# Shaping a nanobody against an archaeal SRP19

Our target is the signal recognition particle 19 kDa protein, SRP19, from the TACK group of archaea, though our sequence may cover just one domain. The site is mostly helical, with a neighbouring loop and a short stretch of strand.

Here is the target: MDRGEGKLRERNYKILYPVYFDAKATRSEGRRVPLNLAVKRPKADDILIALRKMGIKAEISGESHPSRWFRREGRVIAETNMKKTYLIREVAKKLKEAYILEENRKDRESY

And here is the starting nanobody: EVQLVESGGGLVQPGGSLRLSCAASGFTFDDYAMSWVRQAPGKGLEWVAVINSRIGLTDYVDSVKGRFTISRDNAKKSLYLQMNSLRAEDTAVYYCARLNHVSSSYLDGIDVRGQGTLVTVSS

Every structure and binding effect we discuss is computed, and nothing has been measured. Residues are numbered sequentially along each chain, without an antibody scheme. In each round, a script edits the best design so far, which we call the parent.

## CDR2, CDR3 and the helices they face

We begin with Leu57Arg + His101Trp. In the binder's CDR2 loop, Leu57 rests against the target's Asp46, Ile49 and Ala98, while in CDR3, His101 meets target Glu63. The predicted effect is negative, so we keep the parent. The variant has no reliable placement to inspect. A charge beside Ile49 and Ala98 may be unwelcome, but the bulky tryptophan could equally be responsible.

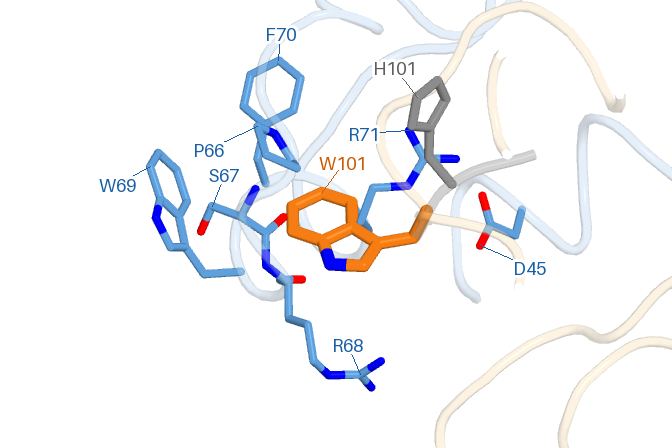
His101Trp overlaid on the parent's pose, with the old side chain gray, the new one orange, and target residues including Pro66, Arg68 and Trp69 blue. Each close-up shows one of several predicted models, with close polar atoms joined by dashes; the text follows the consensus of the predictions, so the two can differ.

Round two is Arg54Gly. The arginine forms a salt bridge with target Asp46 and leans on Tyr99. This variant is predicted to bind more tightly and becomes the parent. Gly54 only grazes target Glu102, but the binder's Ile55 now reaches target Leu95, and Leu57 reaches target Ala50. Perhaps a turn with no side chain here settles more comfortably, which outweighs the salt bridge.

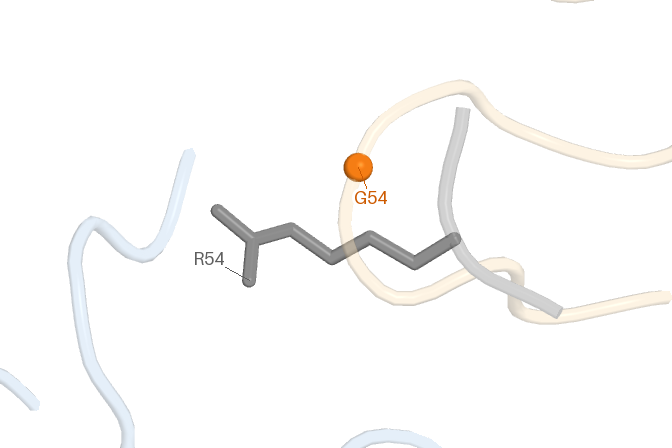
Arg54Gly, with the earlier binder overlaid on the new pose and no target residue near enough to draw.

Next comes Ser104Tyr + Tyr106Glu in CDR3. Ser104 hydrogen-bonds through its backbone to target Arg52, and Tyr106 lies against target Ile49 and Arg52. The result is a far poorer predicted binder, and we discard it. No dependable pose emerges. Replacing an aromatic ring with a charge beside Ile49 could be costly, as could crowding at 104.

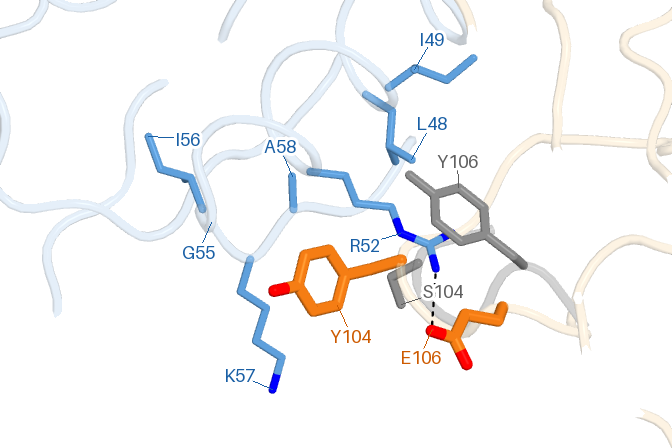
Ser104Tyr + Tyr106Glu near target Leu48, Ile49 and Arg52.

Round four brings Ile55Arg + Ser103Thr. Ile55 touches the target's Asp46, Leu95 and Tyr99, while Ser103 just brushes its Leu48. The pair is predicted to boost binding, and both edits go forward. Arg55 makes a salt bridge with target Glu102, despite the like charge of Arg105 nearby, and Thr103 remains a marginal contact. Elsewhere, the binder's Val102 gains a backbone hydrogen bond to target Asp45, while Asn52 and Leu57 lose some packing. The salt bridge may help, but we cannot separate the edits.

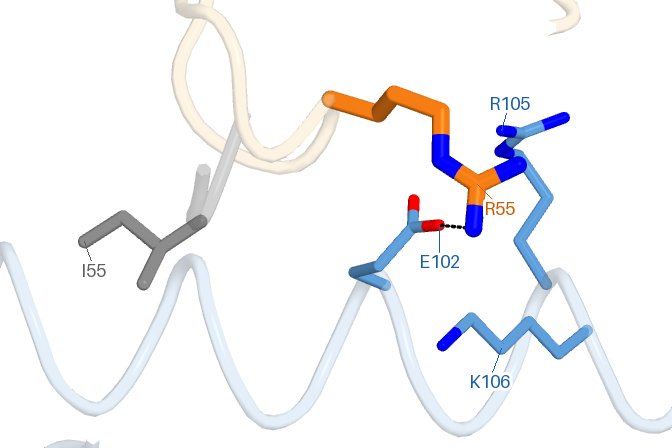
Ile55Arg beside target Glu102, Arg105 and Lys106, with the earlier binder overlaid on the new pose.

Now consider Val102Leu alone. Val102 sits against target Asp45, Leu48 and Ile49, its backbone bonded to Asp45. By the model, this variant is much less likely to bind, and the parent stays. Leucine touches the same residues, but the hydrogen bond disappears, and the binder's Asp59 leaves target Lys53. In this parent, the longer side chain may push the backbone out of position.

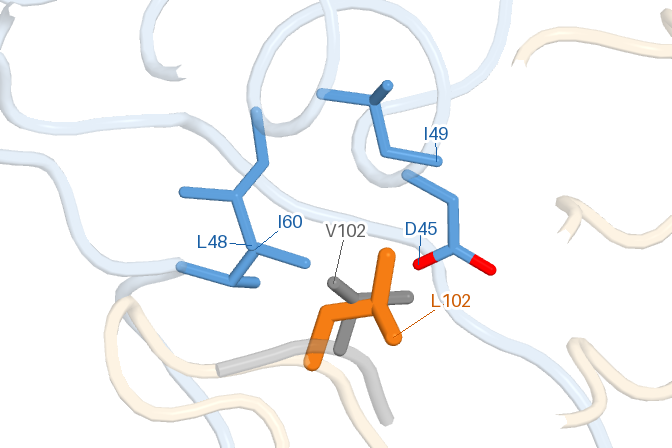
Val102Leu among target Asp45, Leu48, Ile49 and Ile60.

Round six is Asn52Ser + Arg55Ile. Asn52 hydrogen-bonds to target Asp46, and Arg55 pairs with target Glu102. The predicted effect is positive, giving us a new parent.

The pose shifts. Ser52 keeps the bond to Asp46 and also touches Asp45. Ile55 nestles against target Val39, Leu95 and Tyr99, its backbone bonding to Asp46. The binder's Asp31 gains a salt bridge with target Lys43, and Val50 meets target Ile49, although Ser53 and Val102 lose hydrogen bonds. Since isoleucine has been here before, the smaller serine plausibly lets the turn seat differently, though neither edit is tested alone.

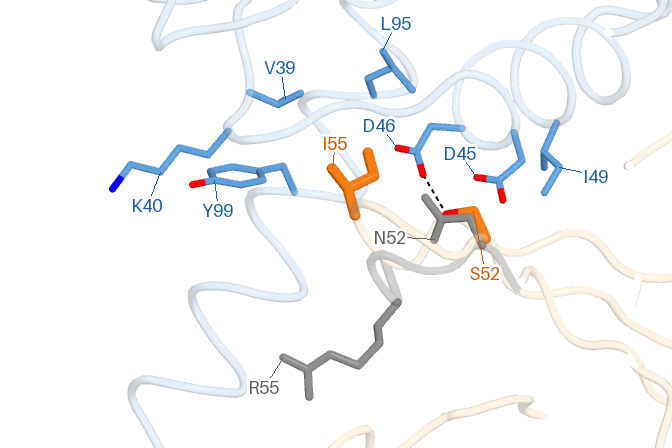
Asn52Ser + Arg55Ile near target Val39, Asp46, Leu95 and Tyr99, with the earlier binder overlaid on the new pose.

## The CDR2 turn, between target Asp46 and Tyr99

Round seven tries Gly54Leu, where the glycine's backbone now hydrogen-bonds to target Asp46. Predicted binding is far weaker, so glycine stays. Leu54 reaches target Arg41, but the backbone bonds from 54 and 55 to Asp46 are gone. A side chain probably disturbs this turn, since glycine adopts backbone angles that other residues find costly.

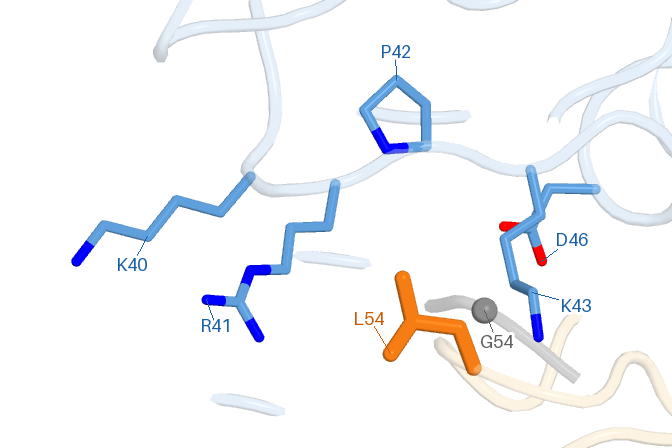
Gly54Leu beside target Arg41, Lys43 and Asp46.

One position along, we have Ile55Trp. The isoleucine contacts target Val39, Asp46, Leu95 and Tyr99. Tryptophan makes a poorer predicted binder and is dropped. It keeps the backbone bond to Asp46, reaches target Glu102 and even bonds to the backbone of target Lys40, but no longer touches Leu95. The large ring may suit this hydrophobic patch less well than a compact branch.

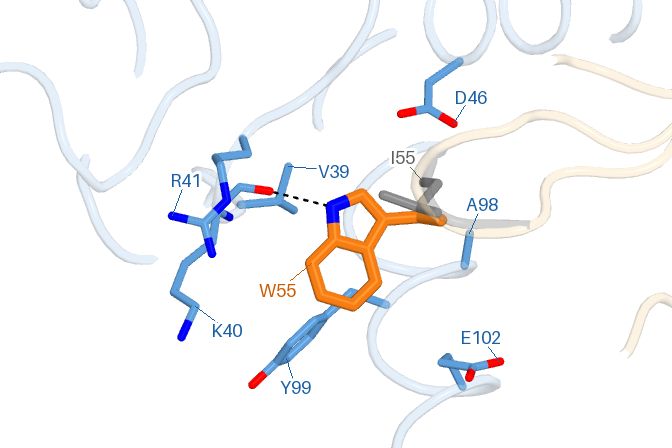
Ile55Trp with target Val39, Lys40, Tyr99 and Glu102.

Round nine combines Asp31Glu + Gly54Asn. Asp31, in CDR1, holds the salt bridge to target Lys43, and Gly54 bonds to target Asp46. Together the edits are predicted to diminish binding, and neither is kept. Glu31 only skims the target. Asn54 bonds to the backbone of target Lys40 and Arg41 but gives up Asp46. The new bonds apparently fail to repay those losses.

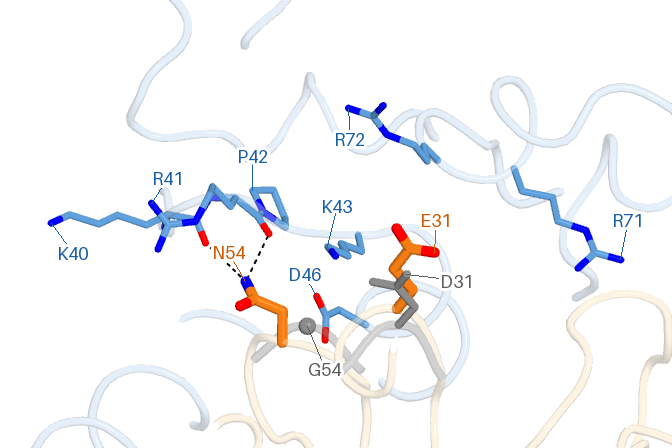
Asp31Glu + Gly54Asn near target Lys40, Arg41, Lys43 and Asp46.

Then we try Gly54Leu + Ile55Val + Gly56Lys. Gly54 and Ile55 bond to target Asp46, Ile55 covers the hydrophobic patch, and Gly56 scarcely reaches Asp46. The predicted effect is negative, leaving the parent in place. Both backbone bonds survive, and Lys56 pairs with target Glu102, but Val55 misses Val39 and Leu95. Lost packing or strain from replacing the glycines could explain it.

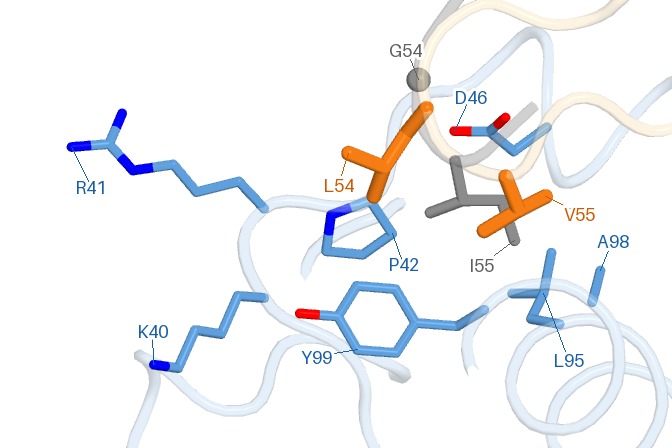
Gly54Leu and Ile55Val with target Asp46, Leu95, Ala98 and Tyr99.

Round eleven is Ile51Tyr + Ile55Phe. Ile51 hardly contacts target Ile49, while Ile55 sits on its patch, bonded to Asp46. This design is predicted to bind much more weakly, and we set it aside. Tyr51 hydrogen-bonds to target Glu102 and Phe55 still covers the patch, but its backbone bond is lost, as is the binder's salt bridge to Lys43. The added bulk may displace the loop.

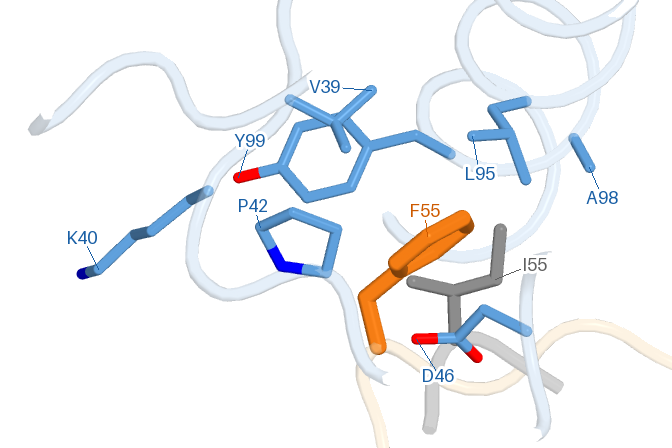
Ile55Phe among target Val39, Asp46, Leu95 and Tyr99.

## Around target Asp45 and Leu48

Round twelve pairs Ser53Val + Val102Leu. Ser53 bonds to target Asp45 through both backbone and side chain, and Val102 touches Asp45 and Leu48. The predicted effect is strongly negative, so the parent stands. Val53 rests on target Lys43 and Asp45 without either bond, Leu102 adds target Ile49, and the binder's Asp31 loses its salt bridge. Removing a hydroxyl from beside a carboxylate is a likely cost, though leucine may contribute.

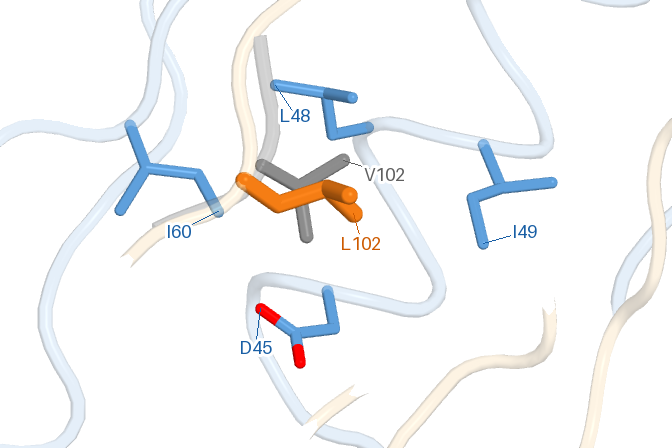
Val102Leu in this variant, with target Asp45, Leu48, Ile49 and Ile60.

What about Asp30Ile + Ser53Tyr? Asp30 brushes target Lys43, and Ser53 has those bonds to Asp45. By the model, binding becomes far less likely, and we retain neither edit. Ile30 finds no lasting partner. Tyr53 lies against the target's Lys43, Asp45 and Arg72, but the serine's bonds and Asp31's salt bridge vanish. This again suggests that position 53 needs something small and polar.

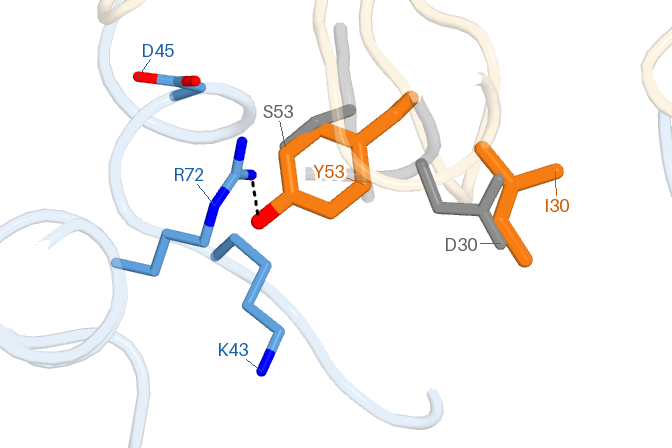
Asp30Ile + Ser53Tyr beside target Lys43, Asp45 and Arg72.

Round fourteen is Leu57Val + Val102Leu + Gly109Ser. Leu57 contacts target Ile49, Ala50, Lys53 and Ala98, Val102 touches target Asp45 and Leu48, and Gly109 has no stable contact. We get a better predicted binder, which becomes the parent.

Val57 trades Lys53 for Asp46, Ser109 remains without a partner, and the binder's Asp30 gains a backbone bond to target Lys43. Leu102 now lies against target Leu48 and Ile60 and forms a backbone-to-backbone hydrogen bond with Ile60, on the strand. Both earlier Leu102 variants lack that bond, so leucine's value may depend on how the rest of the binder sits. No single edit can take the credit.

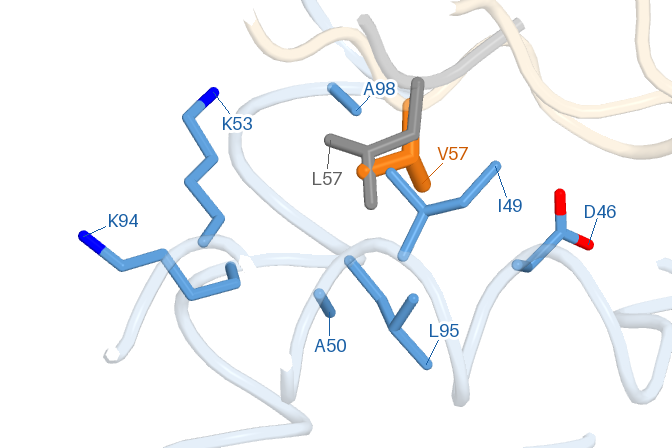
Leu57Val among target Asp46, Ile49, Ala50, Lys53 and Ala98.

## Across CDR1, CDR2 and CDR3

In CDR1 we try Tyr32His, where the tyrosine only grazes target Asp45. Predicted binding is about the same, and the parent is kept. Histidine makes equally faint contact, so probably neither ring contributes much.

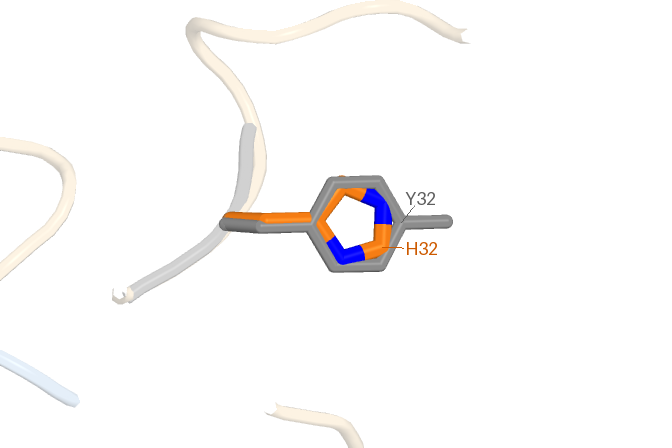
Tyr32His, with no target residue near enough to draw.

Round sixteen is Thr58Val. Thr58 hydrogen-bonds through its backbone to target Lys53. The predicted effect is essentially neutral, so threonine stays. Valine keeps that bond, which presumably has no need of the hydroxyl. A backbone bond from the binder's framework Arg72 to target Arg105 goes without evident cost.

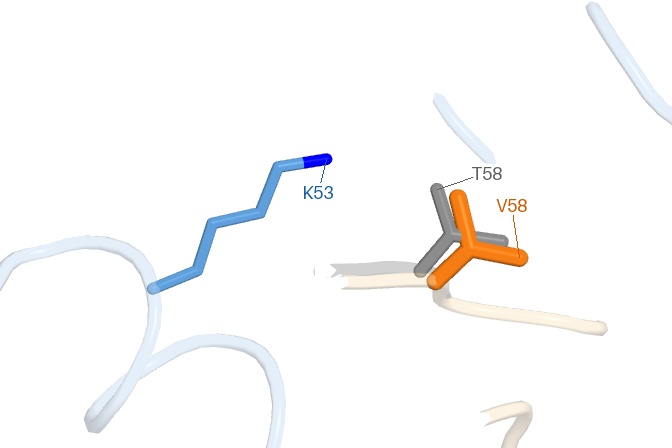
Thr58Val next to target Lys53.

With His101Arg, we edit a residue that has no persistent target contact in this parent. The variant is about as likely to bind, by the model, and is not adopted. Arg101 reaches target Ser64, but that contact seems to add little.

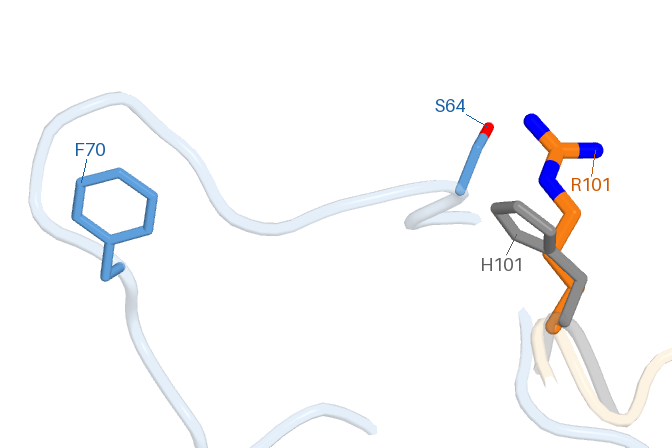
His101Arg near target Ser64 and Phe70.

## The interface as a whole

The best design comes from round fourteen and carries Asn52Ser + Arg54Gly + Leu57Val + Val102Leu + Ser103Thr + Gly109Ser. It is a far better predicted binder than the start, with a confidently modelled interface.

Its sequence is: EVQLVESGGGLVQPGGSLRLSCAASGFTFDDYAMSWVRQAPGKGLEWVAVISSGIGVTDYVDSVKGRFTISRDNAKKSLYLQMNSLRAEDTAVYYCARLNHLTSSYLDSIDVRGQGTLVTVSS

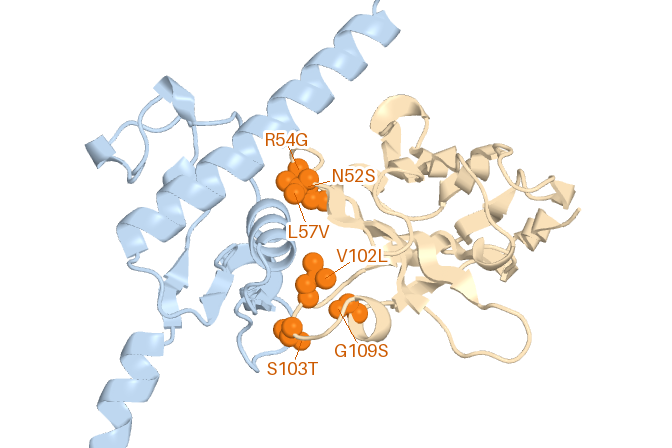
The final complex, with the target pale blue, the binder pale orange, and side chains that differ from the start as orange spheres.

So what does this target want? The predictions favor a compact CDR2 turn that offers hydrogen bonds to the target's Asp45 and Asp46, with serines at 52 and 53 and glycine at 54. Beside it they favor modest aliphatic side chains: isoleucine at 55 against target Val39, Leu95 and Tyr99, and valine at 57 against target Ile49, Ala50 and Ala98. In CDR3, leucine at 102 is favored only in the combination where it reaches target Ile60, while Ser104 and Tyr106 are worth keeping against target Arg52. Several of these preferences rest on combined edits, and the substitutions tried at 32 and 58, like arginine at 101, make little difference.

The predictions argue against side chains at 54, large rings at 55 and losing the hydroxyl at 53. Above all, they caution against gaining a new contact at the expense of the turn's fit around the target's two aspartates.